User: I have a target, the addiction module toxin RelE from Alphaproteobacteria, and a 78-residue minibinder.

Target: MDKAPVHTVVATLAFQKRAKALGVSEAELNAIYDLYQSNPGFGKVEPRTGGLRKGRVAKAATGKSGGYRVFSFFADAANPVFLLWMIDKTDDDSLTGEQKNAFKAALAKLKKELRK

Starting binder: MDKEFKKIKKEFEKEFLKAYAKAKSSKEEVIISISFFIHLVMADDNPDLSEEETVKFLDDLKKFYKKLKDKRFKKKKK

This is the structural model for those sequences.
């Protein structure tokens, strides 16, 4: 009975492996997927990254100001939202200049491929 | 201490190669390649790369995986 319109979410291999390494539960993963299915533009664009978004997501059980940061890319409504990476709030969530350059280059390649 | 990280890297590489072997389009290949690259860049002992070095790395990674696909194809078929 899934007739409600939802947006396509692509959870990349890096995102899935990172979530597992962080101990993200199945319920938490499903909540993240539901969020992006309903709101594919969730999060704020990180400057100089080619459109990488960082979204703050609460942990299910004990949201003591913490949670996860989900890194995503959403070009437009004609394309899926891609979940690319995630970190725990307790980790340093600042991207280095070189990491921003890397995302910029990677997302430029993805954008080109999506327009084919 | 690096042993555990190297083991995780190798296991991720195997899963990544399996996914790449199943890719049916260039779009899927690009998504898989970007995902592997993001893992490498965001891991604790990732290299710092310029924008130009990143583009070259992604191109080289694509060529590397294409060679692996061709090698498996030659072994199994003909």
């Amino acid at each position: 009975m899934d007739k409600a319109p939802v947006h396509t979410v692509v959870a990349t291999l890096a995102f899935q492996k990172r979530a597992k390494a962080l101990g993200v539960s199945e319920a938490e993963l499903n909540a993240i997927y539901d969020l992006y299915q309903s709101n594919p533009g969730f999060g704020k664009v990180e400057p100089r990254t080619g459109g990488l978004r960082k979204g703050r997501v609460a942990k299910a059980a004990t949201g003591k100001s913490g949670g996860y940061r989900v890194f995503s890319f959403f070009a437009d409504a004609a394309n899926p939202v891609f979940l690319l990476w995630m970190i725990d709030k307790t980790d340093d969530d600042s991207l280095t200049g070189e990491q921003k350059n890397a995302f910029k280059a990677a997302l430029a390649k993805l954008k080109k491929e999506l327009r084919k | 201490m690096d042993k555990e990280f190297k083991k995780i890297k190798k296991e991720f590489e195997k899963e990544f190669l399996k996914a790449y072997a199943k890719a049916k389009s260039s779009k899927e290949e690009v998504i898989i390649s970007i995902s592997f690259f993001i893992h490498l860049v965001m891991a604790d002992d990732n290299p710092d790369l310029s924008e130009e070095e990143t583009v070259k790395f992604l191109d080289d990674l694509k060529k590397f995986y294409k060679k692996l696909k061709d090698k498996r194809f030659k072994k199994k078929k003909k």

How does the binder sit?

Reply: Its second helix lays Val30, Ile31, Ile34, Phe37, Ile38, Val41 and Met42 against the target's C-terminal helix and neighboring strands. From the flanking helices, binder Glu15 and Asp59 form salt bridges with target Lys17 and Lys109, respectively. All structures and binding effects here are computed predictions, not experimental findings.

User: Binder His39 grazes target Ala14 and Trp85, and binder Val41 rests on target Gln99 and Ala102. Could H39Q with V41M cost the binder some grip?

Reply: Yes, the predicted grip loosens greatly. The variant has no reliable modelled placement, and neither mutation can be blamed individually.

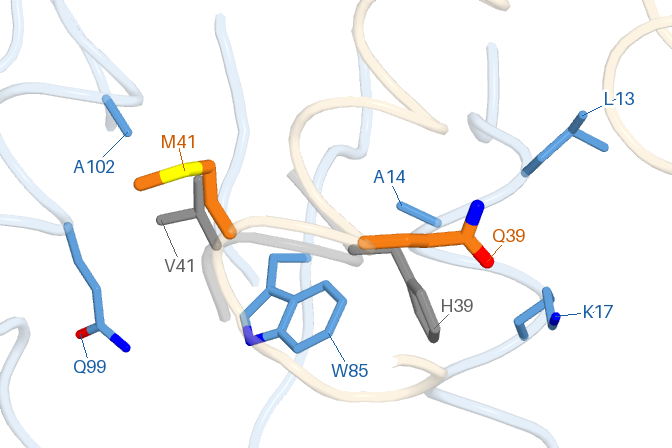
H39Q and V41M near target Leu13, Ala14, Lys17, Trp85, Gln99 and Ala102, with old side chains gray, new ones orange and target residues blue. The close-ups each come from a single predicted structure, whose polar contacts are dashed; the discussion ignores those that don't recur across predictions.

User: Binder Thr54 lies against target Ala102 and Ala105. Is T54S likely to make the binder stickier?

Reply: Yes, it is predicted to be stickier and becomes the working design. Serine only brushes those alanines and target Asn101, while binder Leu58 gains contact with target Ala105 and binder Phe37 loses target Ala106. Shedding a methyl group may let the helices settle together.

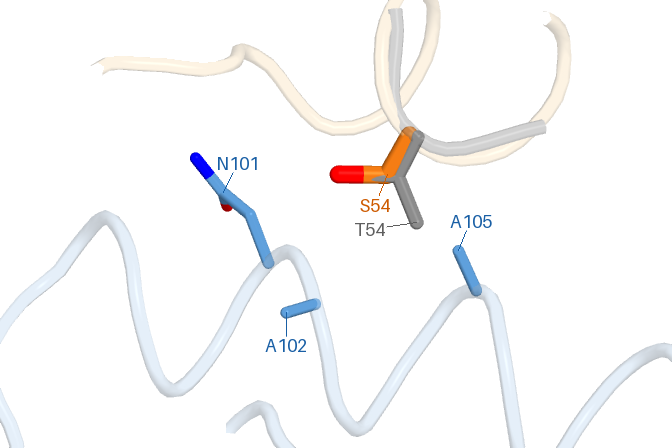
T54S beside target Asn101, Ala102 and Ala105.

User: Binder His39 now leans on target Trp85. Is the H39I variant a stronger binder than the working design?

Reply: No, it is predicted to be weaker. Isoleucine meets target Ala14 instead, suggesting that histidine's flat ring better suits the tryptophan.

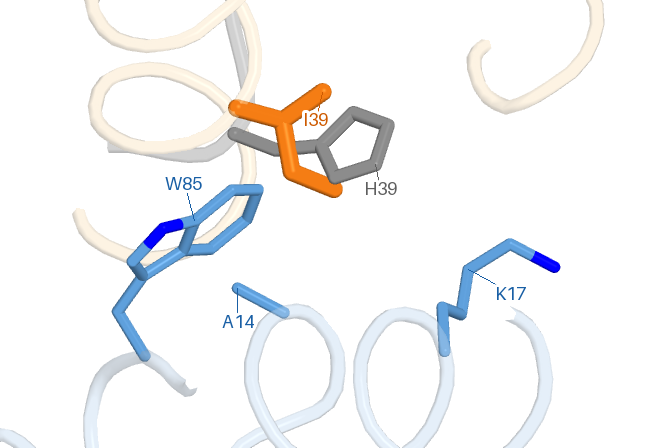
H39I near target Ala14, Lys17 and Trp85.

User: Binder Ser26 hydrogen-bonds to target Glu113. Is S26W harmful or helpful?

Reply: Very harmful to predicted binding. Tryptophan presses against Glu113 without the hydrogen bond, and binder Lys27 stops packing there. Binder Lys62 also comes close to the like-charged target Lys109. The bulky ring probably disturbs a small polar site.

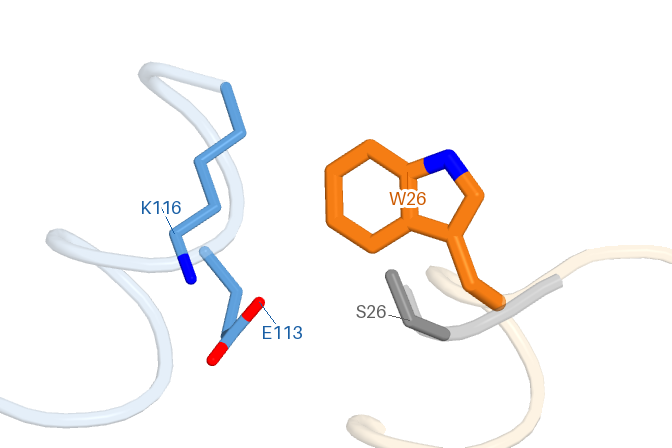
S26W near target Glu113 and Lys116.

User: Binder Leu58 spans target Ala105, Ala106 and Lys109. L58Y: keep or toss?

Reply: Toss; predicted binding worsens. Tyrosine retains only Lys109, and binder Asp48 stops packing against target Glu98. The ring seems a poor fit for the shallow alanine surface.

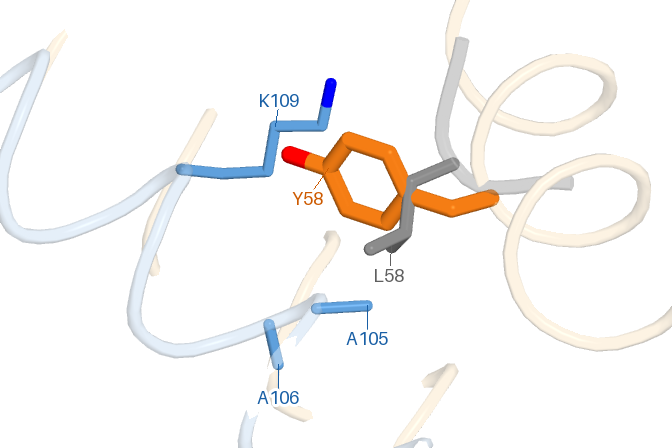
L58Y beside target Ala105, Ala106 and Lys109.

User: Binder Phe16 contacts target Leu13 and Lys17, and binder Val55 contacts target Ala105. Are F16Y and V55S together likely to reinforce the interaction?

Reply: Yes, the predictions show it reinforced, and both join the working design. Tyrosine preserves the ring's contacts, while serine hydrogen-bonds to target Lys109. That bond could help, but the credit cannot be divided between the mutations.

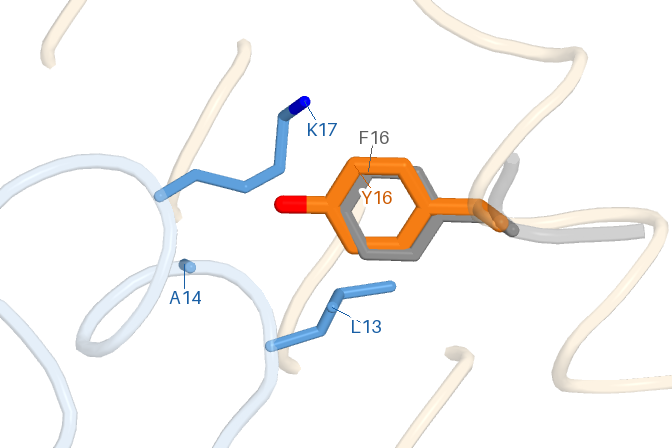
F16Y near target Leu13, Ala14 and Lys17.

User: Could L58I cost some grip, where the leucine covers target Ala105, Ala106 and Lys109?

Reply: Yes, the modelled grip loosens. Isoleucine touches the same residues and binder Glu51 gains target Ala105, but binder Ser26 and Lys27 lose their hydrogen bonds to target Glu113. Branching nearer the backbone may subtly shift the binder.

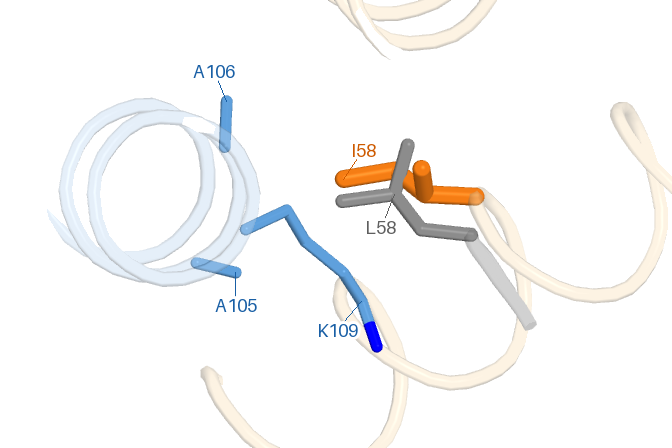
L58I beside target Ala105, Ala106 and Lys109.

User: Binder Lys27 packs against target Glu113 and Leu114, with a backbone hydrogen bond to Glu113. Is K27R likely to be stickier when paired with L58Y, at the leucine over target Ala105, Ala106 and Lys109?

Reply: No, likely less sticky in the predictions. Arginine keeps Glu113 but loses Leu114, and tyrosine again leaves the alanines. Binder Phe37 regains target Ala106, while binder Met42 loses target Leu95. L58Y was unfavorable alone, so arginine's effect is unclear.

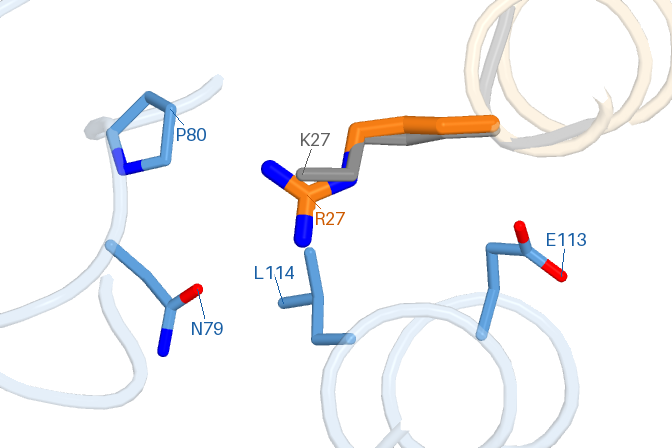
K27R near target Asn79, Pro80, Glu113 and Leu114.

User: Binder Tyr16 sits on target Leu13 and Lys17. Is the Y16G variant a stronger binder?

Reply: No, it is computed to be much weaker. Glycine scarcely reaches Leu13. Binder Phe12 moves onto that patch, but binder Ile38 loses target Ala106 and binder His39 loses target Lys17. Removing the ring probably costs packing, and glycine may also destabilize the helix.

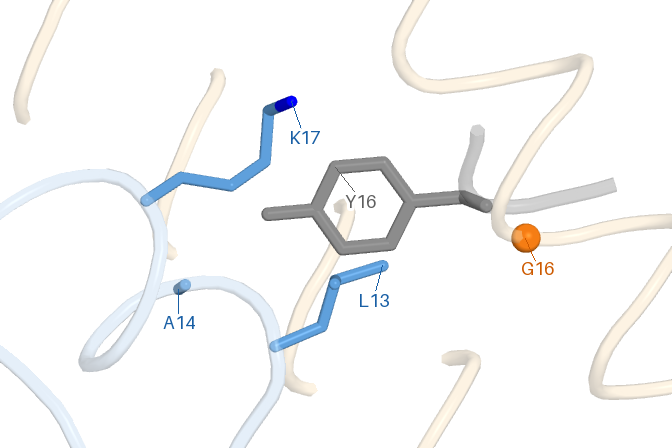
Y16G near target Leu13, Ala14 and Lys17.

User: Binder Asp59 forms a salt bridge with target Lys109. Is D59E harmful or helpful?

Reply: Harmful, the predictions suggest. Glutamate keeps the bridge, so the contacts don't explain the drop.

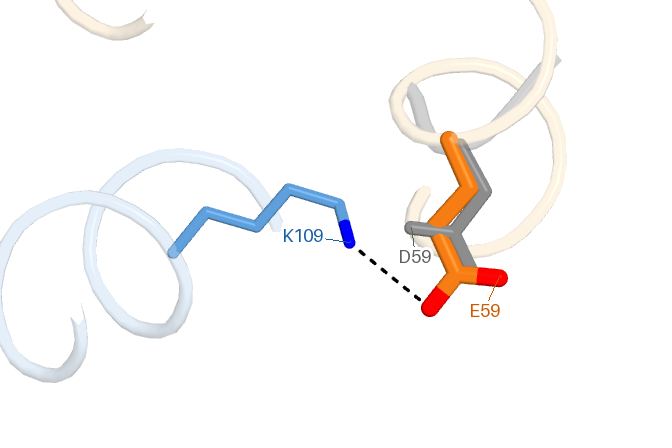
D59E beside target Lys109.

User: Binder Ile38 nestles among target Leu84, Trp85, Phe103 and Ala106. Keep or toss I38G?

Reply: Toss; predicted binding worsens sharply. Glycine just skims Trp85, presumably leaving a hydrophobic cavity. Binder Val41 gains a backbone hydrogen bond to target Gln99, but binder Leu49 loses one to target Asn101.

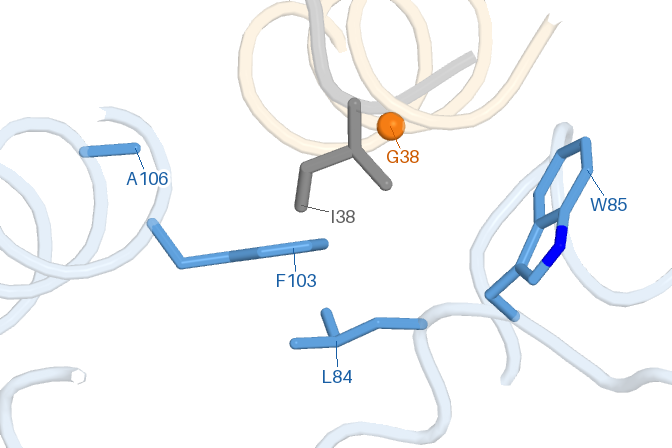
I38G among target Leu84, Trp85, Phe103 and Ala106.

User: Binder Ser26 hydrogen-bonds to target Glu113, and binder Leu49 has that backbone bond to target Asn101. Is S26W with L49T likely to reinforce the interaction?

Reply: No, it is predicted to be badly undermined, with no dependable bound arrangement. S26W was very damaging alone, so this says little about threonine.

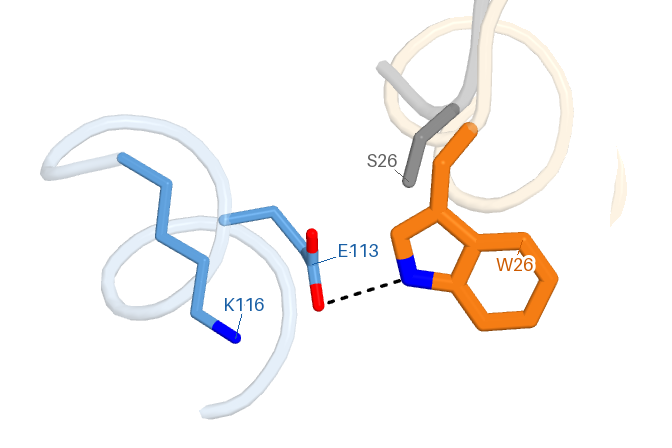
S26W near target Glu113 and Lys116.

User: Binder Glu51 lies against target Asn101 and Lys104, forming a salt bridge with the lysine. Could E51Q cost some grip?

Reply: Yes, the computed grip loosens. Glutamine keeps the packing and adds target Ala105, but cannot form the salt bridge. The negative charge appears to matter.

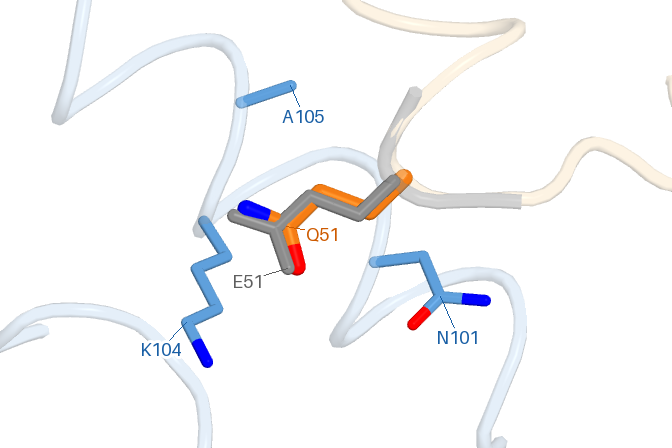
E51Q near target Asn101, Lys104 and Ala105.

User: Binder Ser26 bonds to target Glu113, and binder Ile31 touches target Phe82. Is S26N with I31M likely to be stickier?

Reply: No, it is expected to be less sticky. Asparagine keeps the hydrogen bond, and methionine adds target Leu110. However, binder Lys27 loses its backbone bond to Glu113 and its contact with target Leu114, and binder Ile38 loses target Ala106. Either larger side chain could be crowding its neighbors.

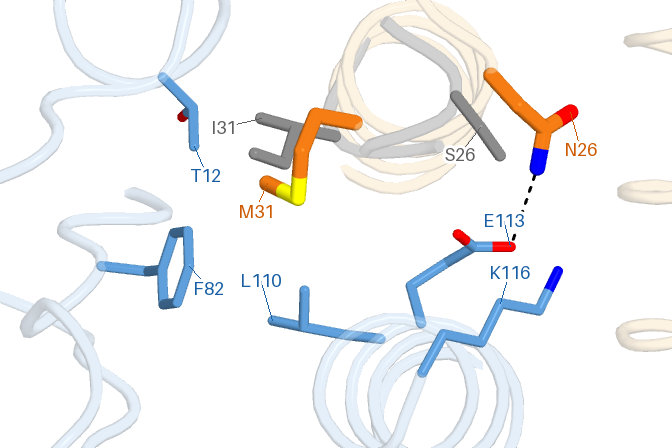
I31M and S26N near target Thr12, Phe82, Leu110, Glu113 and Lys116.

User: Is the L58V variant stronger, with valine replacing the leucine on target Ala105, Ala106 and Lys109?

Reply: No, far weaker by prediction. Valine touches only Lys109 and is probably too short to cover the alanines.

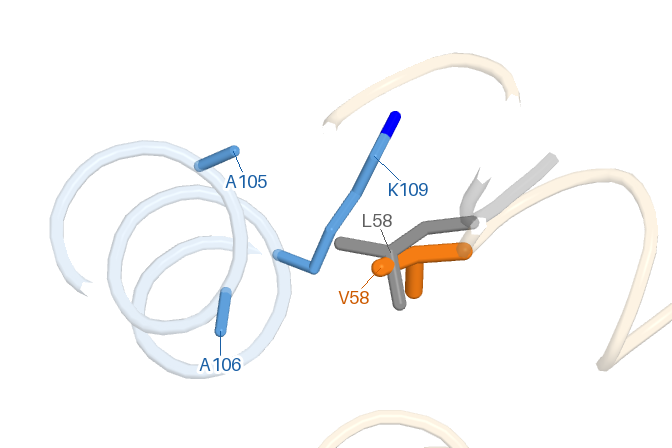
L58V beside target Ala105, Ala106 and Lys109.

User: At that same leucine, over the same target residues, is L58F harmful or helpful?

Reply: Apparently harmful to modelled binding. Like tyrosine, phenylalanine keeps only Lys109. Taken together, the variants suggest this site needs leucine's reach and shape as well as hydrophobicity.

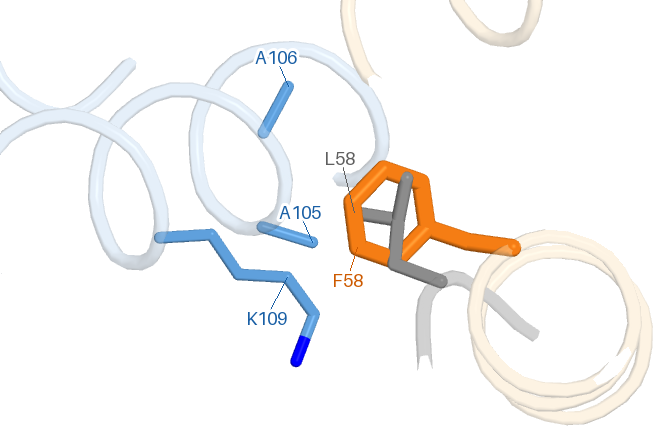
L58F beside target Ala105, Ala106 and Lys109.

User: Binder Ser54 lightly touches target Asn101, Ala102 and Ala105. S54H: keep or toss?

Reply: Toss; predicted binding falls steeply. Histidine contacts target Glu98 instead. Binder Leu49 loses its bond to target Asn101, and binder Glu51 stops packing on target Lys104. Since serine also outdoes threonine, there seems to be little room here.

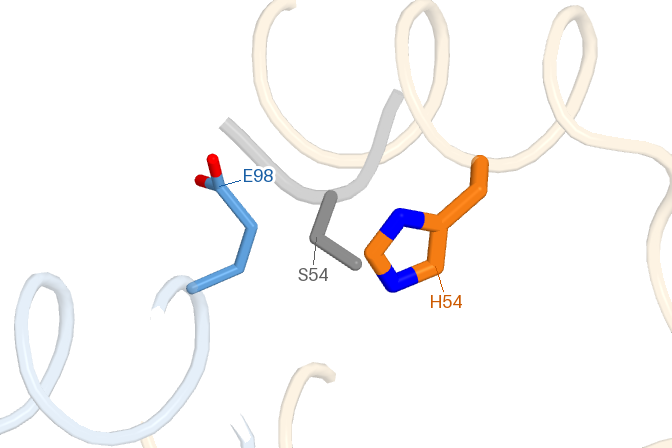
S54H near target Glu98, with the old binder overlaid on the new pose.

User: Binder Pro47, in a loop, grazes target Glu98. Is P47L likely to reinforce the interaction?

Reply: Yes, likely reinforced according to the predictions, and it enters the working design. Leucine makes no lasting target contact, so the contacts offer no explanation. Replacing the rigid proline might let the loop adjust.

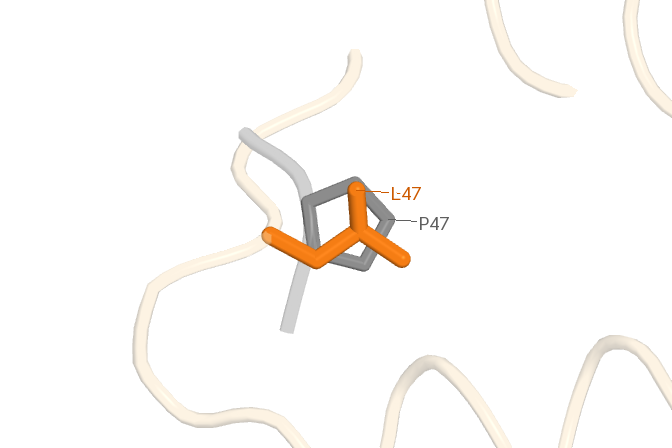
P47L, with no target residue close enough to draw.

User: Binder Ile31 rests against target Phe82. Could I31V cost some grip?

Reply: No, the predicted grip stays about the same. Valine still reaches Phe82, so the extra carbon seems dispensable. The working design keeps isoleucine.

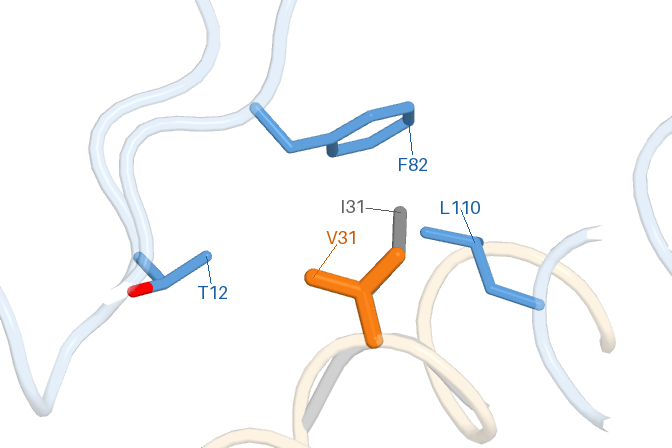
I31V near target Thr12, Phe82 and Leu110.

User: Which design is best overall?

Reply: The one carrying F16Y, P47L, T54S and V55S. It is predicted to bind far better than the start, with a confidently modelled interface.

Final binder: MDKEFKKIKKEFEKEYLKAYAKAKSSKEEVIISISFFIHLVMADDNLDLSEEESSKFLDDLKKFYKKLKDKRFKKKKK

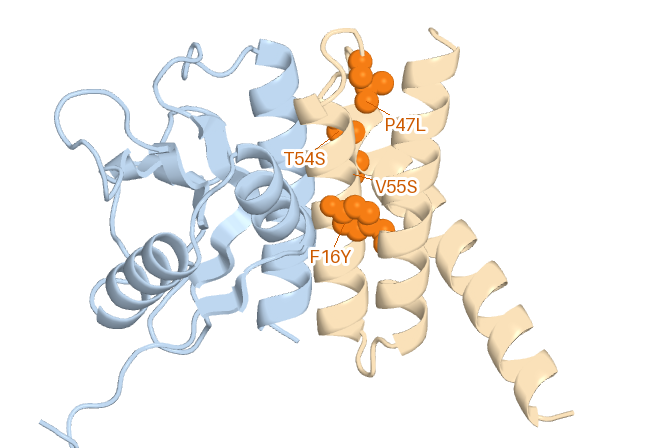
The final complex, with the target pale blue, the binder pale orange and side chains that differ from the start as orange spheres.

User: What does this target want from a binder?

Reply: The predictions favor a hydrophobic core, with binder Ile38 filling the space by target Leu84, Trp85 and Phe103, flanked by binder Ile34, Val41 and Met42. On the binder, they also favor leucine at 58 over the target's alanines, an aromatic ring at 16 against target Leu13, and histidine at 39 beside target Trp85. Position 31 accepts isoleucine or valine, and loop position 47 prefers leucine to proline.

Around that core, they favor binder Glu51 paired with target Lys104, binder Asp59 paired with target Lys109, and small serines at 26, for bonding to target Glu113, and at 54, where space looks tight. Binder Ser55 also bonds to Lys109, though its benefit is seen only together with Tyr16.

The binder changes to avoid are bulk at 26 or 54, glycine at 16 or 38, rings or beta-branched side chains at 58, loss of the charge at 51, and a longer acid at 59.